# Mutating a minibinder against a Cryobacterium NTP pyrophosphohydrolase

The surface covered by this 80-residue minibinder was a stretch of β-strands on a Cryobacterium NTP pyrophosphohydrolase, where small, mostly polar side chains lay among arginines.

Target sequence: MTQLVSAVAAAALGVRPRQVSVNLADAEGRLDLTVRVPLRVLPPEWAAAADAGDEPNDPARTEPAQRQIRSRVAELSGSEIGRVTVRLTQARIHLPGRTP

Starting binder: SPMTRKEKIKEIIKRLEKAKKESEKKGISDNEKFNIAMDIIEEVAEEDEDLLDEIKEYLNKNGPKNPSFSTTIKALKKLL

Backbone model:
């Protein structure tokens, strides 16, 4: 299950599966997912928005990925999926290497 | 003074032990413990992607379903 979630999350975020960290929690017969990905490994459009904003984890930015992950994991696993949380990490370190 | 791989792992362990001690005063969910532990690992490792990959892969293969500070610390000590 963890490998499935990692692969789905990576595809949704444009990163490699090993660049995400996943936690699975059982919540009253549903599976809650937490997906962590360092901001520095994300495609440039994520870094540009983070530089312009104070909150990289703005729900408007992460909600499309959360919906995509929920839908795809439910489809592929047959499991009932509850909450999906995408957390962009290391935002406070600045991402000087995102542009060469 | 750049830190070596071993020094980074030891620093992560030190911070996890501090977080464990502080968490005994609060009711912290397993998901919150996961996020705190991963925040510490990522903060110390920074751009060391080889170390991050090694730690994440080890924890994914050898960690309990609901990781705790103690189990994460134990796993990291085996990577030294």
């Amino acid at each position: 299950m963890t490998q499935l979630v990692s692969a789905v999350a990576a595809a949704a975020l444009g990163v490699r599966p090993r660049q995400v960290s996943v936690n699975l929690a059982d919540a009253e017969g549903r599976l809650d997912l937490t997906v962590r990905v360092p901001l520095r490994v994300l495609p440039p459009e994520w870094a540009a928005a983070a530089d312009a904003g104070d909150e990289p984890n703005d729900p408007a930015r992460t909600e499309p990925a959360q919906r995509q992950i929920r839908s795809r994991v439910a489809e592929l696993s047959g499991s009932e999926i509850g909450r999906v949380t995408v957390r962009l990490t290391q935002a406070r370190i600045h991402l000087p290497g995102r542009t060469p | 003074s750049p830190m070596t791989r071993k020094e980074k792992i030891k620093e992560i362990i030190k911070r996890l032990e501090k977080a464990k001690k502080e968490s005994e005063k609060k009711g912290i969910s397993d998901n919150e413990k996961f996020n705190i532990a991963m925040d510490i690992i990522e903060e110390v490792a920074e751009e060391d992607e080889d170390l991050l990959d090694e730690i994440k892969e080890y924890l994914n293969k050898n960690g309990p379903k609901n990781p705790s500070f103690s189990t994460t610390i134990k796993a990291l000590k085996k990577l030294l």

Binder helix 2 made most of the initial contacts, through Asn31, Phe34, Asn35, Met38, Asp39 and Glu42. Each step mutated the template, meaning the best binder so far. All structures and binding changes were computed predictions, not measurements. Residues belong to the binder unless labelled as the target's.

## Step 1: Phe34→His

Per the model, binding after Phe34→His fell far below the template's. Phe34 had rested against target Ser21, Val22, Asn23, Thr34 and Arg36, whereas the variant could not be placed reliably. A smaller, more polar ring probably covered this patch poorly.

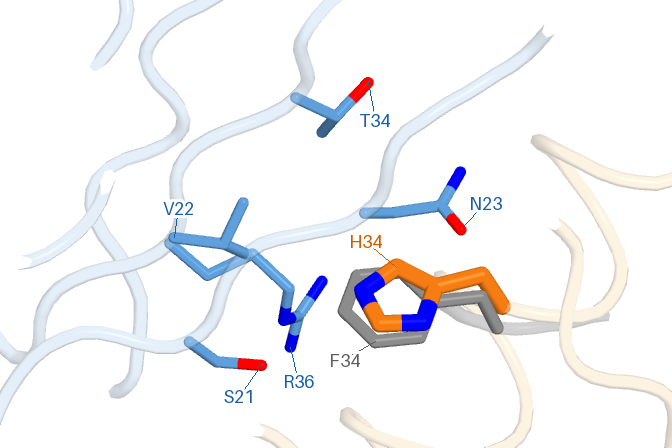
Phe34→His beside target Ser21, Asn23 and Arg36, with the old side chain gray, the new one orange and target residues blue. Here and below, any dashes link polar atoms that lie close in one sampled model; the description keeps to bonds found in a majority of the models.

## Step 2: Glu42→Asn

Glu42→Asn was worth a look, because it severely impaired predicted binding. Glutamate had formed a salt bridge with target Arg36 and hydrogen bonds with target Thr89 and Gln90. Asparagine left the pose uncertain, plausibly for lack of both charge and reach.

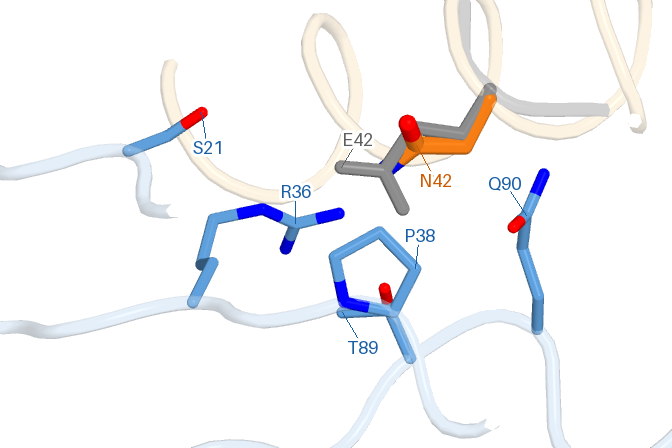
Glu42→Asn overlaid on the template's pose, near target Arg36, Thr89 and Gln90.

## Step 3: Glu42→Asp

In the Glu42→Asp variant, predicted recognition of the target was poorer than the template's. No dependable pose emerged. Aspartate kept the charge but was one methylene shorter, suggesting that length mattered beside target Arg36.

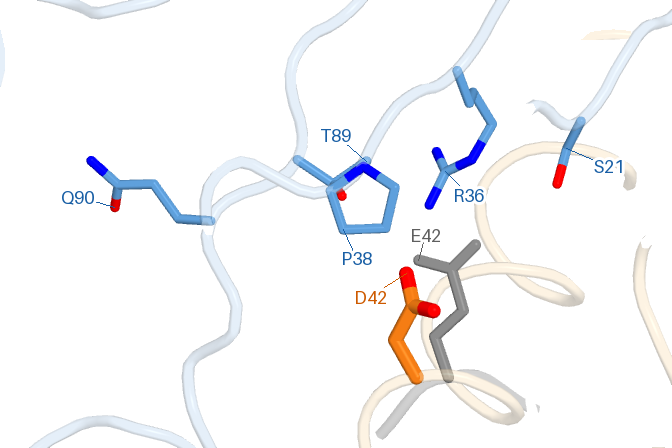
Glu42→Asp near target Arg36, Thr89 and Gln90.

## Step 4: Met38→Trp + Asp39→Glu + Lys65→Ile

Against Met38→Trp + Asp39→Glu + Lys65→Ile, the template remained the better predicted binder. Met38 had leaned on target Arg36, Asp39 had paired with target Arg36 and Arg87, and loop residue Lys65 had grazed target Asn23. The variant's placement was uncertain, and no single mutation could be blamed.

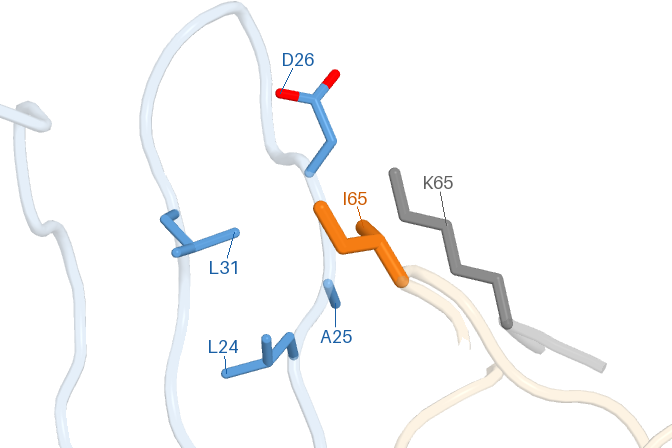
Lys65→Ile near target Leu24, Ala25, Asp26 and Leu31.

## Step 5: Glu42→Ala + Glu46→Phe + Asp53→Gly

The Glu42→Ala + Glu46→Phe + Asp53→Gly variant was compared with the template, and its computed binding was judged worse. It had no reliable pose. Loop residue Glu46 had only brushed target Gln90, but removing the salt bridges from Glu42 to target Arg36 and from Asp53 to target Arg18 may have been costly.

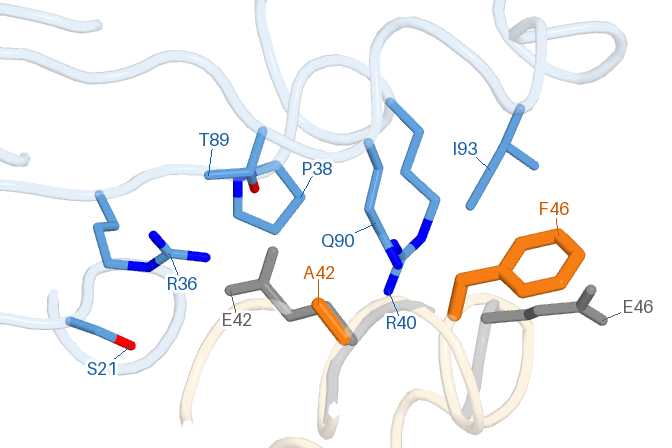
Glu46→Phe and Glu42→Ala overlaid on the template's pose, near target Arg36, Arg40 and Gln90.

## Step 6: Met38→Tyr + Asp39→Glu + Lys56→Asn

Binding was modelled for Met38→Tyr + Asp39→Glu + Lys56→Asn, which hurt it. Lys56, on helix 3, had lightly touched target Arg18, Gln19 and Ser21; the new contacts were unresolved. Asp39→Glu, shared with step 4, was a possible cause but was never tested alone.

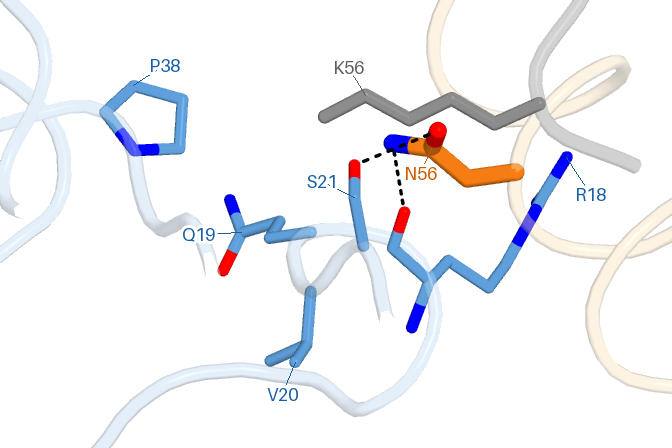
Lys56→Asn near target Arg18, Gln19 and Ser21.

## Step 7: Phe34→Lys + Glu42→Leu + Glu46→Met

After Phe34→Lys + Glu42→Leu + Glu46→Met, modelled binding moved sharply downward from the template's. No convincing complex emerged. The variant lacked both the ring and an acid that had met target Arg36, and the new lysine may have repelled that arginine.

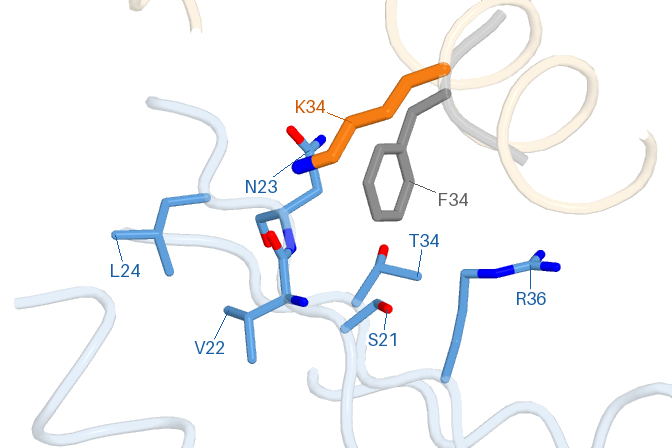
Phe34→Lys overlaid on the template's pose, near target Asn23, Thr34 and Arg36.

## Step 8: Met38→Val

Met38→Val merited attention because it greatly weakened predicted binding. Methionine had lain against target Arg36, while valine gave no trustworthy pose. Short and β-branched, it probably reached less far and suited the helix less well.

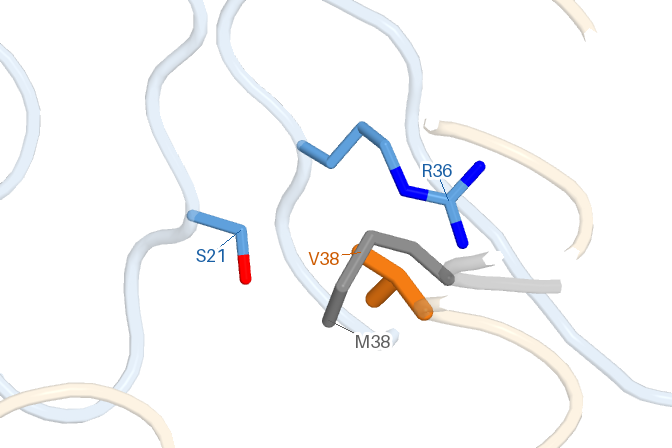
Met38→Val near target Ser21 and Arg36.

## Step 9: Asp30→Ser

With Asp30→Ser, predicted recognition was about equal to the template's. Asp30, on helix 2, had made no lasting contact, and serine only skimmed target Ala25. Asn60 gained contact with target Thr2 and Asn66 a backbone hydrogen bond with target Leu24, without evident benefit. The template stayed unchanged.

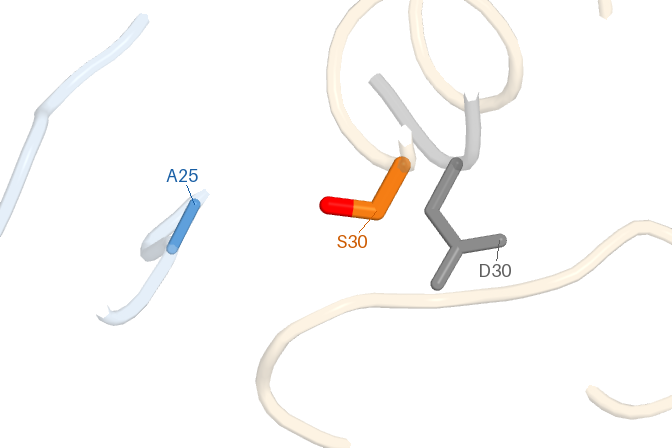
Asp30→Ser near target Ala25.

## Step 10: Met38→Phe

Once Met38→Phe was made, the template was outperformed as a predicted binder. Phenylalanine kept the contact with target Arg36 and added target Ser21, probably because a flat ring covered more of the strand surface. Asp50 also gained a salt bridge with target Arg18, and Lys56 settled against target Ser21. This variant became the template.

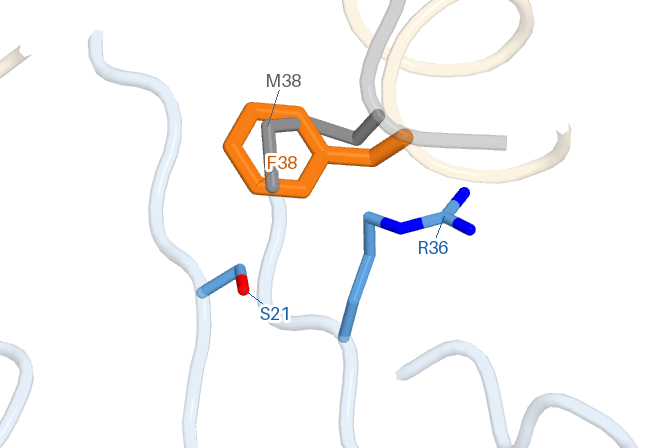
Met38→Phe near target Ser21 and Arg36.

## Step 11: Glu46→Leu

Glu46→Leu was assessed against the template, and its predicted binding was worse. Glutamate had grazed target Arg40, whereas leucine lay against target Arg92 and Ile93. That gain apparently did not offset losing the contacts of Glu47, Asp50 and Lys56 with target Arg40, Arg18 and Ser21, respectively.

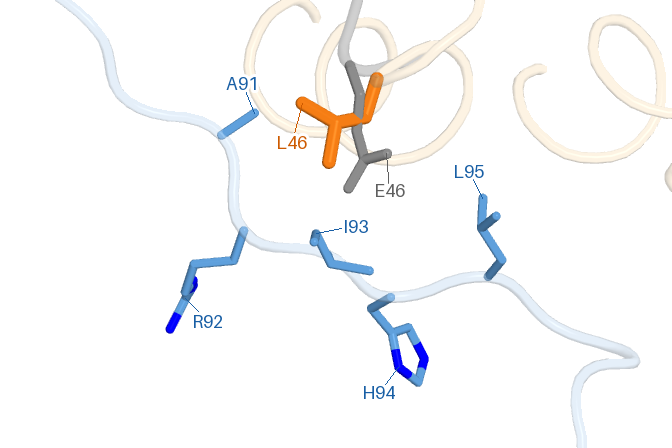
Glu46→Leu near target Arg92 and Ile93.

## Step 12: Asn35→Met + Glu47→Gln + Lys56→Arg

Binding was computed for Asn35→Met + Glu47→Gln + Lys56→Arg, which helped it. Met35 kept a backbone hydrogen bond to target Arg36 and nestled against target Arg36 and Arg87. Loop residue Gln47 let go of target Arg40. Arg56 spread over target Arg18, Gln19, Val20 and Pro38 and hydrogen-bonded to target Ser21, despite the like charge of target Arg40 nearby.

The pose shifted, adding contacts that included a salt bridge from Asp53 to target Arg16, while Asp39 lost target Arg87 and Asp50 lost target Arg18. No mutation could be credited alone, and all three entered the template.

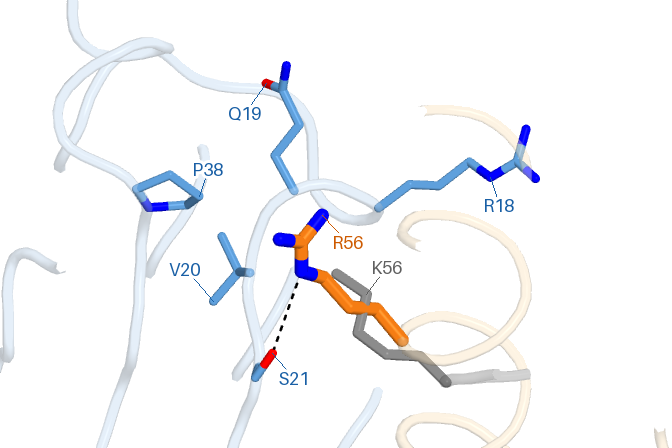
Lys56→Arg near target Arg18, Gln19, Val20, Ser21 and Pro38.

## Step 13: Glu42→Asp + Glu49→Trp + Arg56→Asn

Per the model, Glu42→Asp + Glu49→Trp + Arg56→Asn sent binding far below the template's. The pose became doubtful. Shortening Glu42, removing the salt bridge from Glu49 to target Arg40 and giving up Arg56's broad contact could each have contributed.

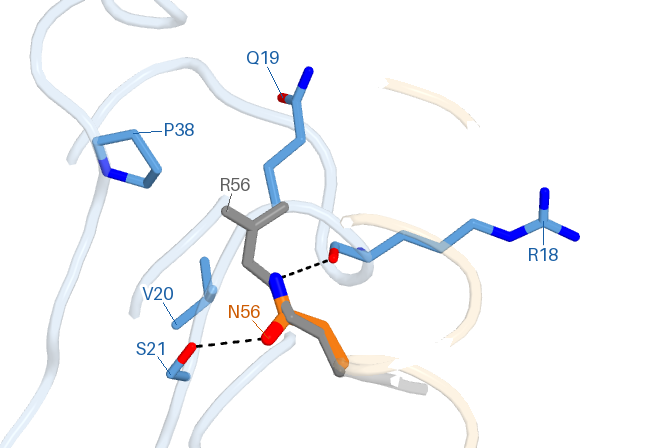
Arg56→Asn near target Arg18, Gln19 and Val20.

## Step 14: Asn31→Leu + Glu43→Val + Pro67→Val

Asn31→Leu + Glu43→Val + Pro67→Val was notable because it badly impaired predicted binding. Asn31 had hydrogen-bonded to target Thr34, which leucine's side chain could not do, and Pro67 had rested on target Asn23. Glu43 had no stable partner on the target. Without a reliable pose, the cause remained open.

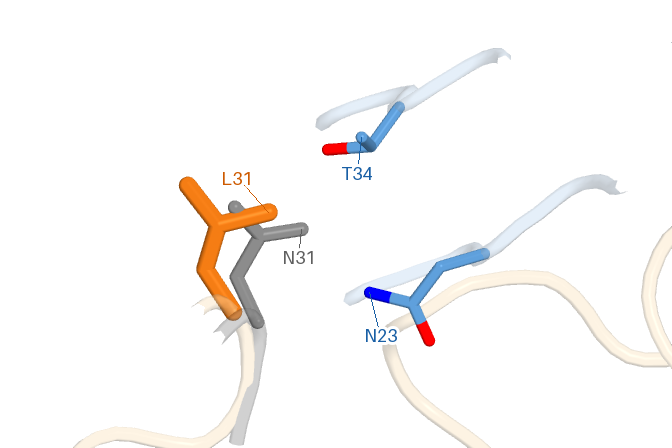
Asn31→Leu overlaid on the template's pose, near target Asn23 and Thr34.

## Step 15: Phe38→Asp

In the Phe38→Asp variant, modelled recognition was far poorer than in the template. No credible placement replaced the ring's contacts with target Ser21 and Arg36. Even beside an arginine, this position seemed to need nonpolar surface more than negative charge.

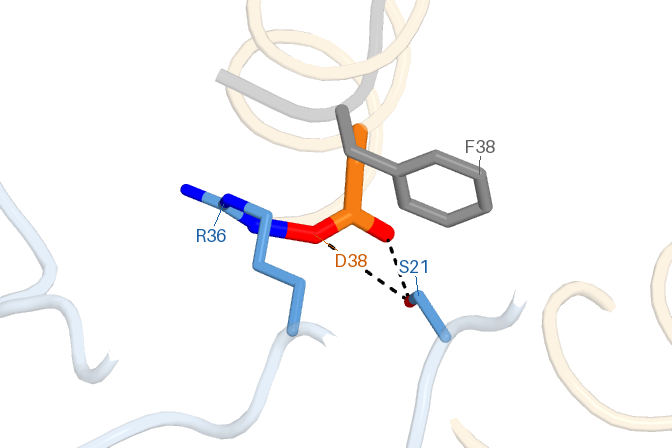
Phe38→Asp near target Ser21 and Arg36.

## Step 16: Lys65→Ile

With Lys65→Ile, the template was surpassed in predicted binding. Lysine had touched target Leu24 and paired with target Asp26. Isoleucine traded that salt bridge for packing across target Leu24, Ala25, Asp26 and Leu31, a largely nonpolar patch that probably suited it.

Asn60 and Asn66 gained hydrogen bonds to the target backbone at Pro17 and Asp26, respectively, while Arg56 lost its bond to target Ser21. The mutation joined the template; in step 4, its companions or the earlier template may have hidden its value.

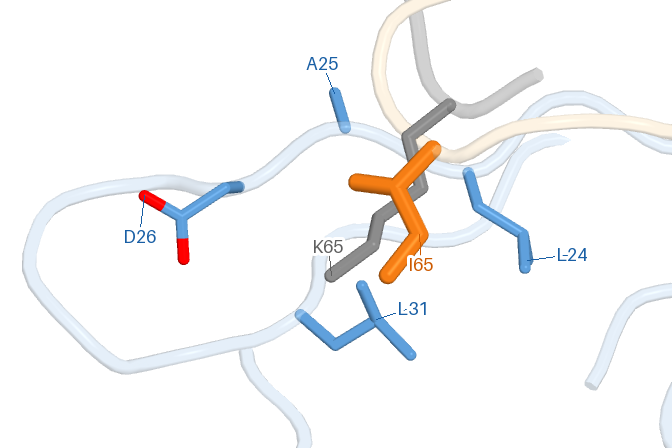
Lys65→Ile near target Leu24, Ala25, Asp26 and Leu31.

## Step 17: Glu42→Asp

Glu42→Asp was compared with the updated template, and its computed binding was judged far worse. Aspartate retained the salt bridge with target Arg36, but Met35 and Asn60 lost backbone hydrogen bonds with target Arg36 and Gln3, and Arg56 left target Val20. The shorter acid may have pulled the binder out of position.

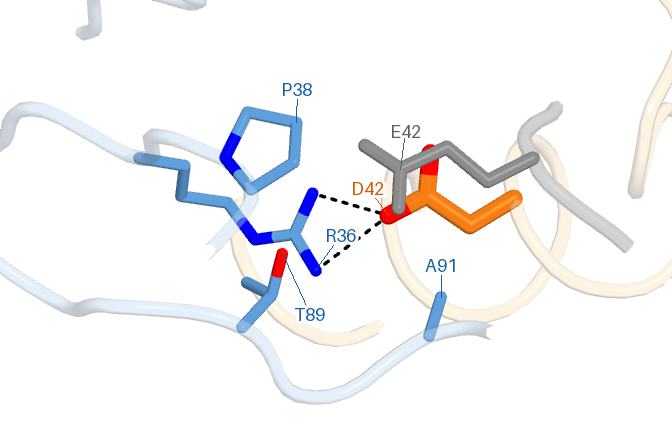
Glu42→Asp near target Arg36, Pro38 and Thr89.

## Step 18: Phe34→Asn + Asp39→Tyr + Arg56→Leu

Binding was predicted for Phe34→Asn + Asp39→Tyr + Arg56→Leu, which hurt it severely. The complex was left uncertain. The mutations removed a ring on the target's strands, an acid paired with target Arg36 and the arginine lying along target Arg18 to Val20, so their effects could not be separated.

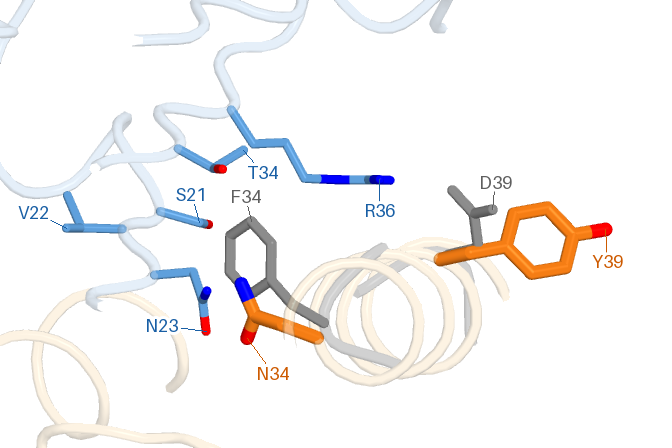
Phe34→Asn and Asp39→Tyr overlaid on the template's pose, near target Ser21, Asn23 and Arg36.

## Step 19: Ala45→Leu

After Ala45→Leu, modelled binding dropped steeply from the template's. Neither side chain held a target contact, so direct contacts did not explain this. Lys61 gained target Gln3, but Asn60 lost target Gln3, Ser6 and Pro17, perhaps because added bulk on helix 2 displaced helix 3.

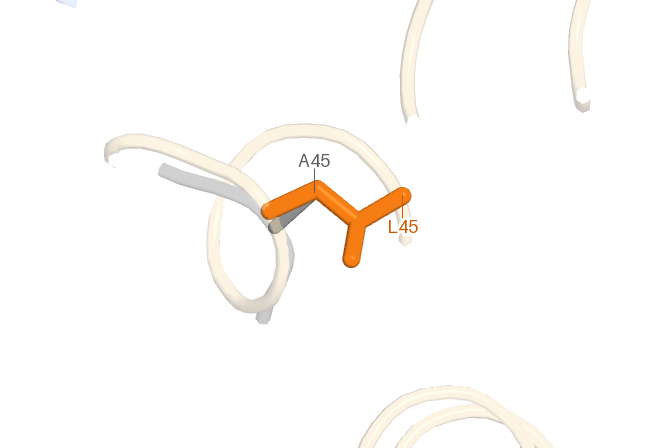
Ala45→Leu, with no target residue close enough to draw.

## The best design and what the target favored

The best design came from step 16 and carried Asn35→Met + Met38→Phe + Glu47→Gln + Lys56→Arg + Lys65→Ile. Its predicted binding was far better than the starting binder's, and its interface was modelled with confidence.

Final binder: SPMTRKEKIKEIIKRLEKAKKESEKKGISDNEKFMIAFDIIEEVAEQDEDLLDEIREYLNKNGPINPSFSTTIKALKKLL

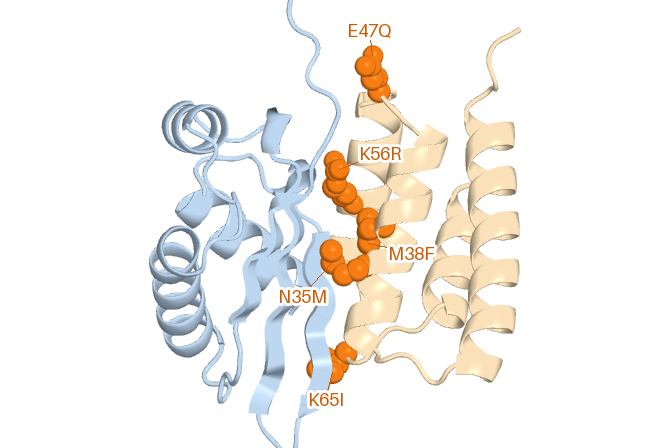
The final complex, with the target pale blue, the binder pale orange and side chains that differ from the start as orange spheres.

The predictions favored phenylalanines at 34 and 38 over the target's strands, with a full-length glutamate at 42 facing target Arg36. Met35 and Asp39 also met that arginine, and Asn31 bonded to target Thr34, though none was tested alone. On helix 3, the favored design had acids at 49 and 53 facing target Arg40 and Arg16, a long arginine at 56, and Asn60 bonding to the target backbone. In the following loop, nonpolar isoleucine was preferred to lysine at 65.

The predictions disfavored smaller or polar replacements at 34, short side chains at 38 and 42, and leucine at 45 or 46. Matching the target's positive charge appeared useful only with the right reach and with the aromatic packing intact.